The target is the PINc domain of PhoH2 from Mycolicibacterium smegmatis.

Target sequence: RTYVLDTSVLLSDPWACTRFAEHEVVVPLVVISELEAKRHHHELGWFARQALRMFDDMRLEHGRLDQPVPVGTQGGTLHVELNHSDPSVLPAGFRNDSNDARILTVAANLAAEGKHVTLVSKDIPLRV

Starting nanobody, numbered sequentially along the chain: EVQLVESGGGVVQPGGSLRLSCAASGFTFSKYTMSWVRQAPGKGPEWVSSIFATDGDTLYADSVKGRFTISRDNSKNTLYLQMNSLRPEDTALYYCARDIVIKINDLPQSFIRHSSQGTLVTVSS

The two are predicted to dock like this:
Amino acid sequence: RTYVLDTSVLLSDPWACTRFAEHEVVVPLVVISELEAKRHHHELGWFARQALRMFDDMRLEHGRLDQPVPVGTQGGTLHVELNHSDPSVLPAGFRNDSNDARILTVAANLAAEGKHVTLVSKDIPLRV
Amino acid sequence: EVQLVESGGGVVQPGGSLRLSCAASGFTFSKYTMSWVRQAPGKGPEWVSSIFATDGDTLYADSVKGRFTISRDNSKNTLYLQMNSLRPEDTALYYCARDIVIKINDLPQSFIRHSSQGTLVTVSS
């Protein structure tokens, strides 16, 4: 299966990409940008820096992250998705310039290839 | 030309069973996630079930879990819906479609629009 992680997941658990067993983990490029924007945030900065450090360590070990690299102990993979940004896969009401819409668009493009995609997010529970 | 033709609808009593079929042509059936959607009289479309292309996993709306089974036969370009323990609230026009389905956490989200004539299922005494 394929899991697309949004920024809120990594800000809650910087090592979340290692927790999906044998499955494919996808981090949209916009998520990396949002983590960079939070690097010096008074509450979230530590979590953003740990997630970014983890990606930096993986890039150093494997050379690049835009192709699948191994994660965890059960045969899982991770990559940073630079593509799959065609907004026409979604109805017009879901298309906008927001980072949430960009993350959803990546998930929808992967699903359009027939993959079983789950978008993992913490934002909805945090709106209480 | 993409064509999807549903069949197998009819009138059944509560507790009955029906098997719907959807014959597909004009595209590579095995590459696409397929869904069943229903529309009850006077209501909007309701996603029922999906079967993924890559792993064959299935998803169901809570209202039909345990009663309905989606399946596909890629060699016959055919999608199926086995409907058991039918209830009056299952009365609807049922249609199949190529779909884009994402789970957002535990919740399936279908981005399908109505794409065929469908087959009518009526569950009544």

All structures and binding effects described here come from computational prediction, not from measurement.

## Round 1: T54L

Binder T54 lies against target G114 and K115 and makes two hydrogen bonds to the G114 backbone. With leucine as its replacement, the design is predicted to match the starting nanobody, which remains the current lead.

L54 keeps the packing and the backbone-to-backbone bond but loses the other bond. Binder A53 also lets go of G114, while new salt bridges form to target R1 and R127. The threonine hydroxyl looks dispensable.

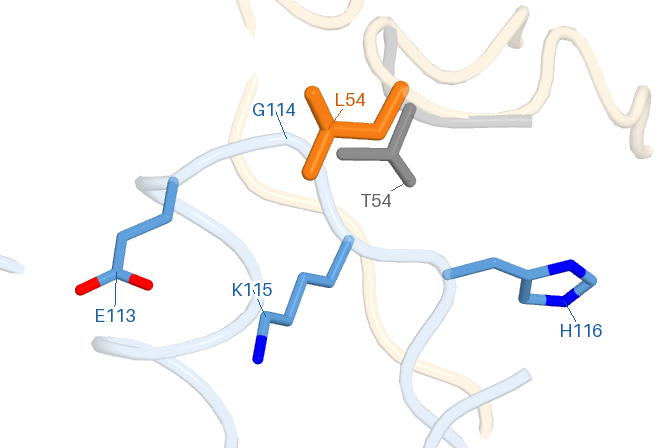
T54L beside target G114 and K115, with the old side chain in gray, the new one in orange and target residues in blue. Dashes in these pictures mark polar contacts in a single prediction; the text goes by what most predictions agree on, which may be fewer bonds.

## Round 2: K103L and F111W

Binder K103 rests on target H116 and T118 and pairs its backbone with V117 and L119. Binder F111 covers target L90, P91 and F94. With both replacements, the modelled binder appears to hold the target about as tightly, and neither is kept.

L103 loses H116 but retains the backbone pairing, which needs no lysine. W111 trades target F94 for L104 and A108.

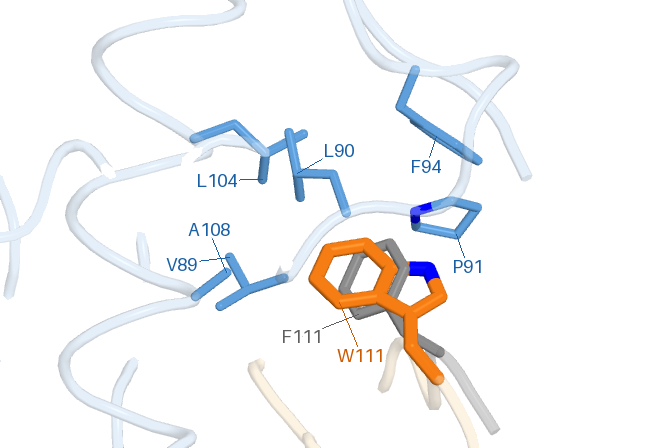
F111W among target L90, P91, F94, L104 and A108.

## Round 3: T54N

Asparagine now replaces the threonine that sits against target G114 and K115. With T54N in place, predicted binding stays about level, and the lead is unchanged.

Like leucine, N54 keeps the packing and the main-chain bond to target G114. Since a greasy and a polar side chain fare alike, the backbone probably does much of the work here.

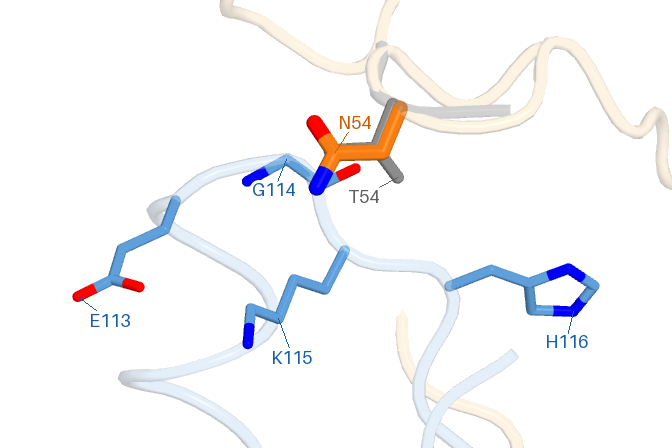
T54N next to target E113, G114, K115 and H116.

## Round 4: K31Y and I100V

Binder K31 only grazes target E113 and G114, whereas I100 nestles against target V89, A108 and A112. This pair is predicted to underperform the current lead and is dropped.

Y31 remains peripheral. V100 loses target V89 and picks up A111, and binder I102 slips off target A108. A shorter side chain at 100 may fill this hydrophobic surface less well, though the two replacements cannot be separated.

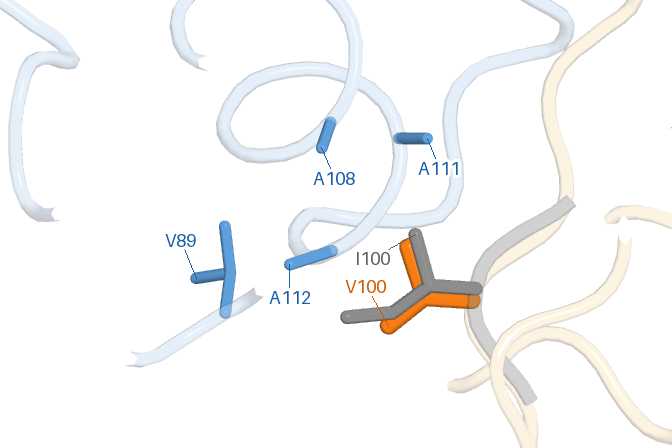
I100V with target V89, A108, A111 and A112.

## Round 5: F111W

This time the only change is to the phenylalanine covering target L90, P91 and F94. With F111W, the binder is predicted to bind far less tightly, so F111 stays.

The complex has no reliable arrangement from which to read contacts. The larger ring may be hard to accommodate in this sequence, but the contacts do not explain why it is tolerated alongside K103L.

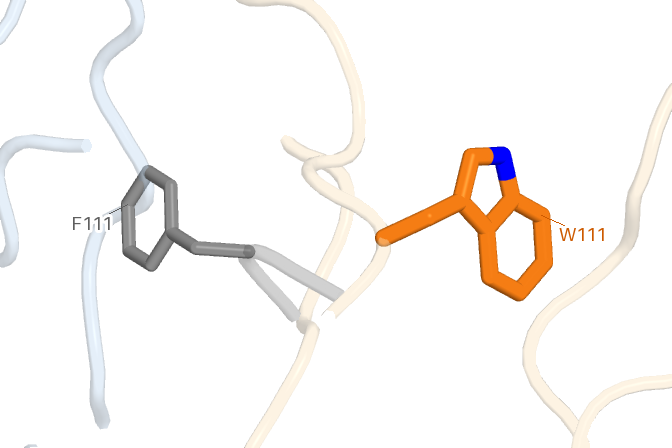
F111W, with the previous binder overlaid on the new pose.

## Round 6: K103E, P108V and F111W

Binder K103 runs along target residues 116 to 119, P108 has no consistent partner, and F111 sits by target P91. With these three replacements in place, predicted binding falls sharply, and the set is discarded.

The binder's placement is uncertain. F111W alone already produces a large loss, so this says little about the other two, except that together they do not rescue it.

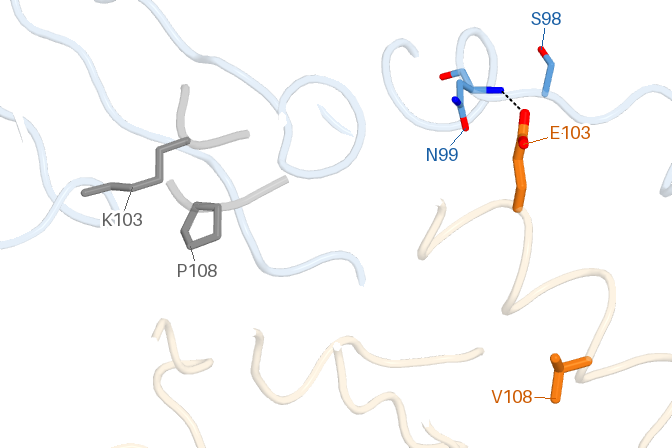
K103E and P108V near target S98 and N99, with the previous binder overlaid on the new pose.

## Round 7: I100W

Binder I100, in contact with target V89, A108 and A112, becomes tryptophan. The variant is predicted to trail the current lead by a wide margin, and isoleucine stays.

No dependable pose emerges. A plausible reading is that the small alanines let the target helix come close, leaving too little room for an indole ring.

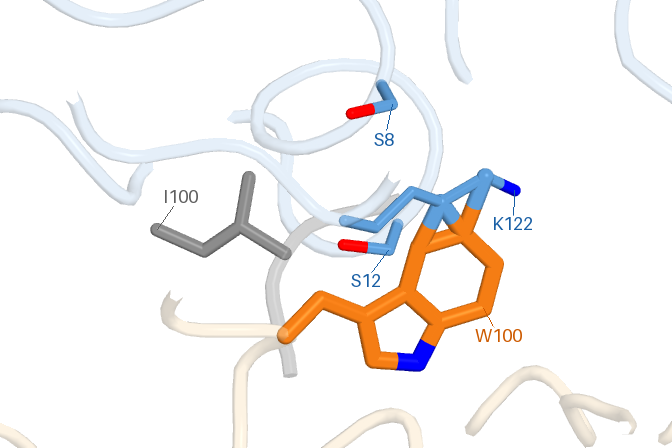
I100W near target S8, S12 and K122, with the previous binder superimposed on the new pose.

## Round 8: K31Q, F52N and R113I

Binder F52 leans on target K115 and H116, K31 brushes target E113 and G114, and R113 makes no lasting contact. With all three replaced, the binder is expected to bind much more weakly, and the lead stands.

The model cannot place it with confidence. Losing the aromatic ring is the natural suspect, since only F52 has substantial contacts, but its effect is not isolated.

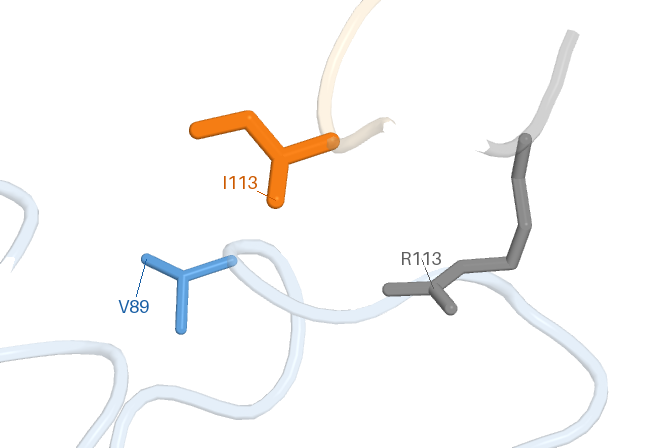
R113I near target V89, with the previous binder laid over the new pose.

## Round 9: D55S, K103E and F111W

Binder D55 lightly touches target R1 and H116, K103 pairs with the target strand at V117 and L119, and F111 meets target L90, P91 and F94. With this set in place, computed binding drops steeply, and nothing carries forward.

Again the pose is unreliable. The replacement shared with rounds 5 and 6 is F111W, which could account for the loss without D55S or K103E being harmful.

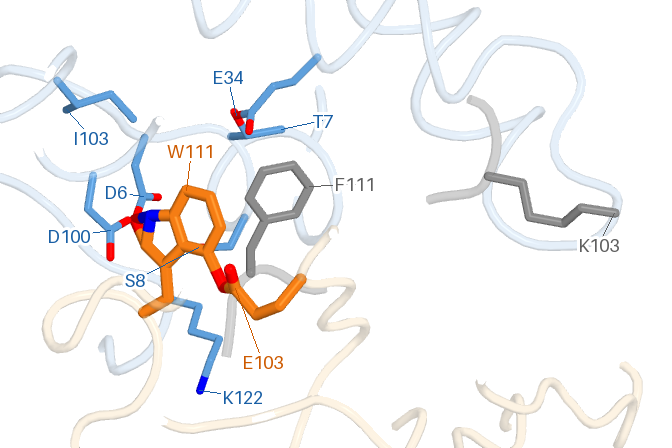
F111W and K103E with target D6, T7, S8, E34, D100, I103 and K122, with the previous binder overlaid on the new pose.

## Round 10: I102F, F111R and R113V

Binder I102 touches A107 and A108 on the target helix, F111 lies on the target loop around P91, and R113 has no regular partner. The combination is predicted to outperform the current lead and takes its place.

F102 spreads across target L104, A107, A108, A111 and V117. R111 lies along target V89 and L90 and hydrogen-bonds to the backbone of S88 and L90, while V113 makes no stable contact. Better filling of the hydrophobic space between helix and strand is a likely contributor, although the gain belongs to all three replacements together.

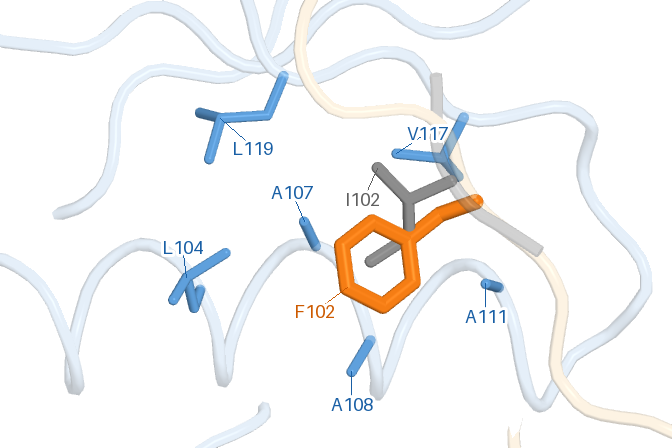
I102F among target L104, A107, A108, A111, V117 and L119.

## Round 11: T54E, F102I and N105G

Binder T54 bonds to target G114, F102 spans the helix and strand, and N105 bonds to the backbone of target L119 and S121. With these replacements, the modelled binder appears to bind less tightly, and they are set aside.

I102 loses target A108 and A111, and G105 loses the S121 bond. E54 gains a bond to the target H116 backbone but brings its negative charge near target E24. Reduced packing, repulsion and glycine's flexibility could each contribute.

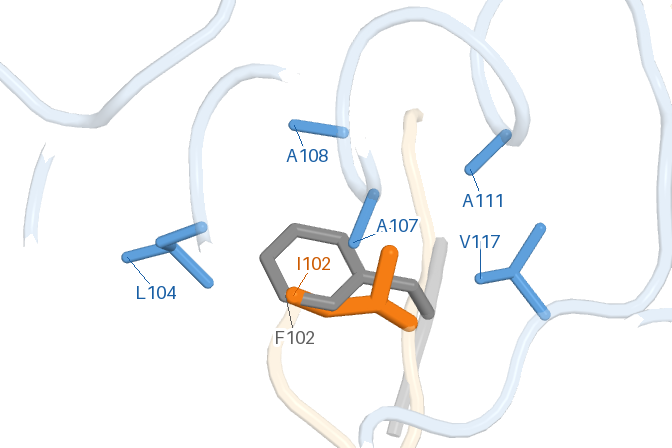
F102I with target L104, A107, A108, A111 and V117.

## Round 12: T54E, F102I and K103E

The same replacements at T54, beside target G114, and F102, against the helix, now accompany one at K103, whose side chain rests on target T118. With the three in place, predicted binding falls, so the lead holds.

E54 forms a salt bridge with target K115 and E103 another with target R1, although binder D57 loses its own to R1. Meanwhile I102 reaches only target A107 and A108, and E54 is still near target E24. The new charge pairs apparently cannot offset those costs.

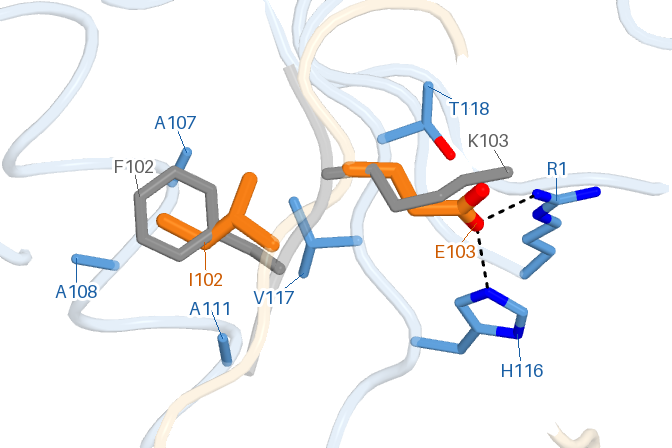
F102I and K103E with target R1, A107, A108, H116 and T118.

## Round 13: N105L

Binder N105 pairs its main chain with target L119 and also hydrogen-bonds to the S121 backbone. The leucine variant is predicted to fall far short of the current lead and is rejected.

There is no trustworthy pose to inspect. Leucine's side chain cannot hydrogen-bond, so it may leave a polar backbone group covered but unsatisfied at the end of the paired strands.

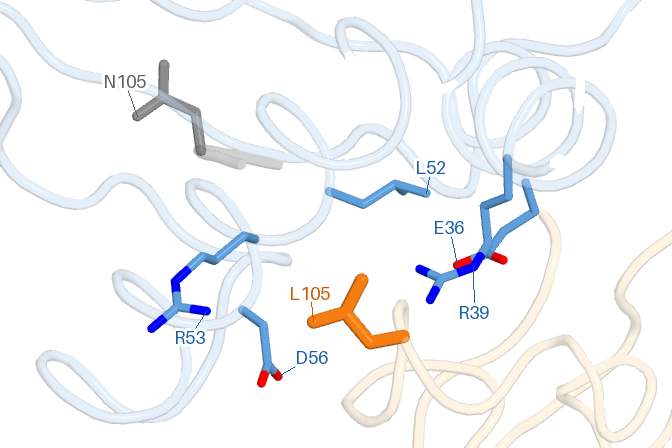
N105L near target E36, R39, L52, R53 and D56, with the previous binder superimposed on the new pose.

## Round 14: R111L

Binder R111 contacts target V89 and L90 and bonds to the backbone of S88 and L90. With R111L, the binder is expected to hold the target less tightly, and arginine stays.

L111 touches target P91 and V128 instead, and binder F102 loses target A107. Leucine seems to give up the hydrogen bonds without supplying enough packing in return.

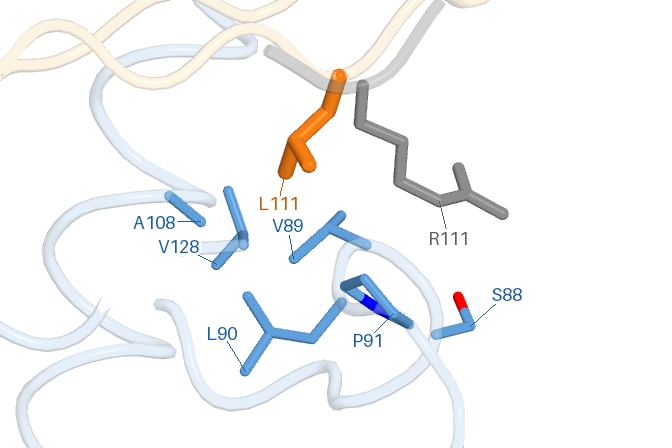
R111L among target S88, V89, L90, P91 and V128.

## Round 15: K103E and R111W

Binder K103 lies on target T118 with its backbone paired to the strand, and R111 bonds to the target loop at S88 and L90. With both replacements in place, predicted binding rises, making this the current lead.

E103 keeps the pairing and adds a hydrogen bond to target H116. W111 loses arginine's bonds but covers target V89, L90, P91, L104, A108 and V128. Either could drive the gain. The same two residues fare very poorly in rounds 6 and 9, so the surrounding sequence, now including F102 and V113, probably matters.

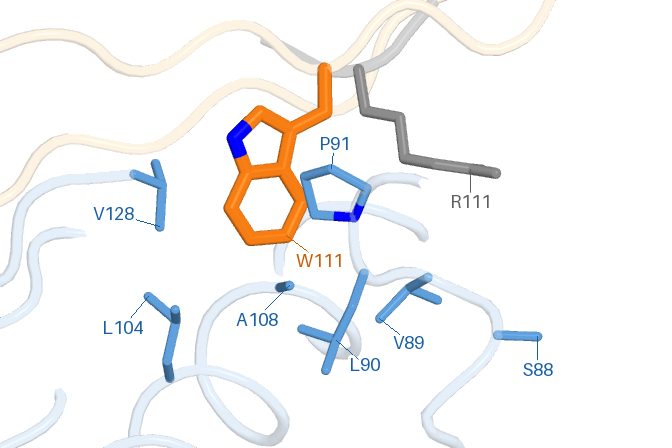
R111W with target V89, L90, P91, L104, A108 and V128.

## Round 16: W111F

Binder W111, which reaches from target V89, L90 and P91 to the helix and V128, returns to phenylalanine. This replacement is predicted to edge slightly ahead of the current lead and is kept.

F111 settles on target L90, P91 and F94, and binder F102 regains target A107. The smaller ring may fit the loop more neatly while leaving the helix to F102.

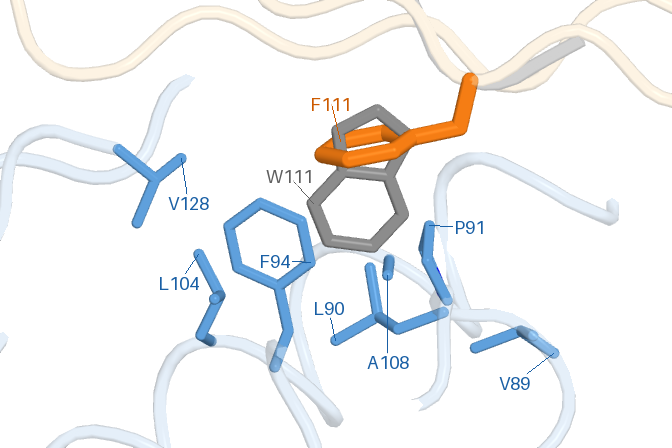
W111F among target L90, P91, F94, L104 and A108.

## What this target wants from a binder

The best design overall comes from round 16. It carries I102F, K103E and R113V, has a confidently modelled interface, and is predicted to bind far better than the starting nanobody.

Final sequence: EVQLVESGGGVVQPGGSLRLSCAASGFTFSKYTMSWVRQAPGKGPEWVSSIFATDGDTLYADSVKGRFTISRDNSKNTLYLQMNSLRPEDTALYYCARDIVFEINDLPQSFIVHSSQGTLVTVSS

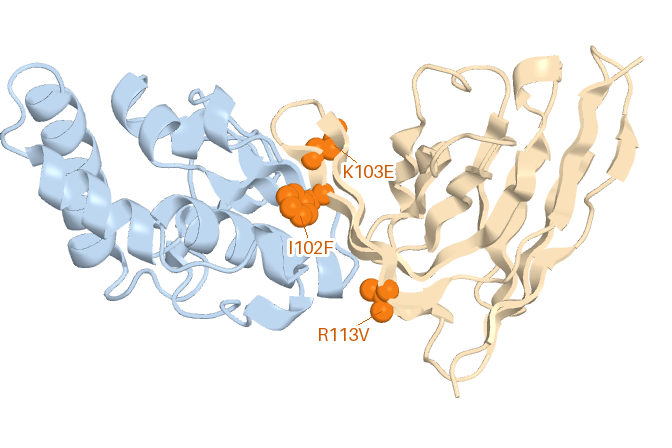
The final complex, with the target in pale blue, the binder in pale orange and side chains that differ from the start as orange spheres.

The predictions favor a binder that pairs its backbone, at positions 103 and 105, with target V117 and L119, and sets hydrophobic side chains against the neighboring helix. That means isoleucine at binder 100 and phenylalanine at 102, with glutamate at 103 to reach target H116 and asparagine at 105 to reach target S121. The evidence for F102, E103 and the noncontacting V113 comes only from combined replacements.

At binder 111, the predictions favor phenylalanine against target L90, P91 and F94. Arginine offers a hydrogen-bonding alternative that does better than leucine, while tryptophan depends heavily on its background. Along target G114 to H116, the best design retains aromatic F52, backbone bonds from A53 and T54, and a hydrogen bond from D57. Position 54 also accepts leucine or asparagine.

The clearest things to avoid for predicted binding are tryptophan at 100 and leucine at 105. Glutamate at 54, asparagine at 52, valine at 100 and glycine at 105 also deserve caution, though each appears only alongside other changes.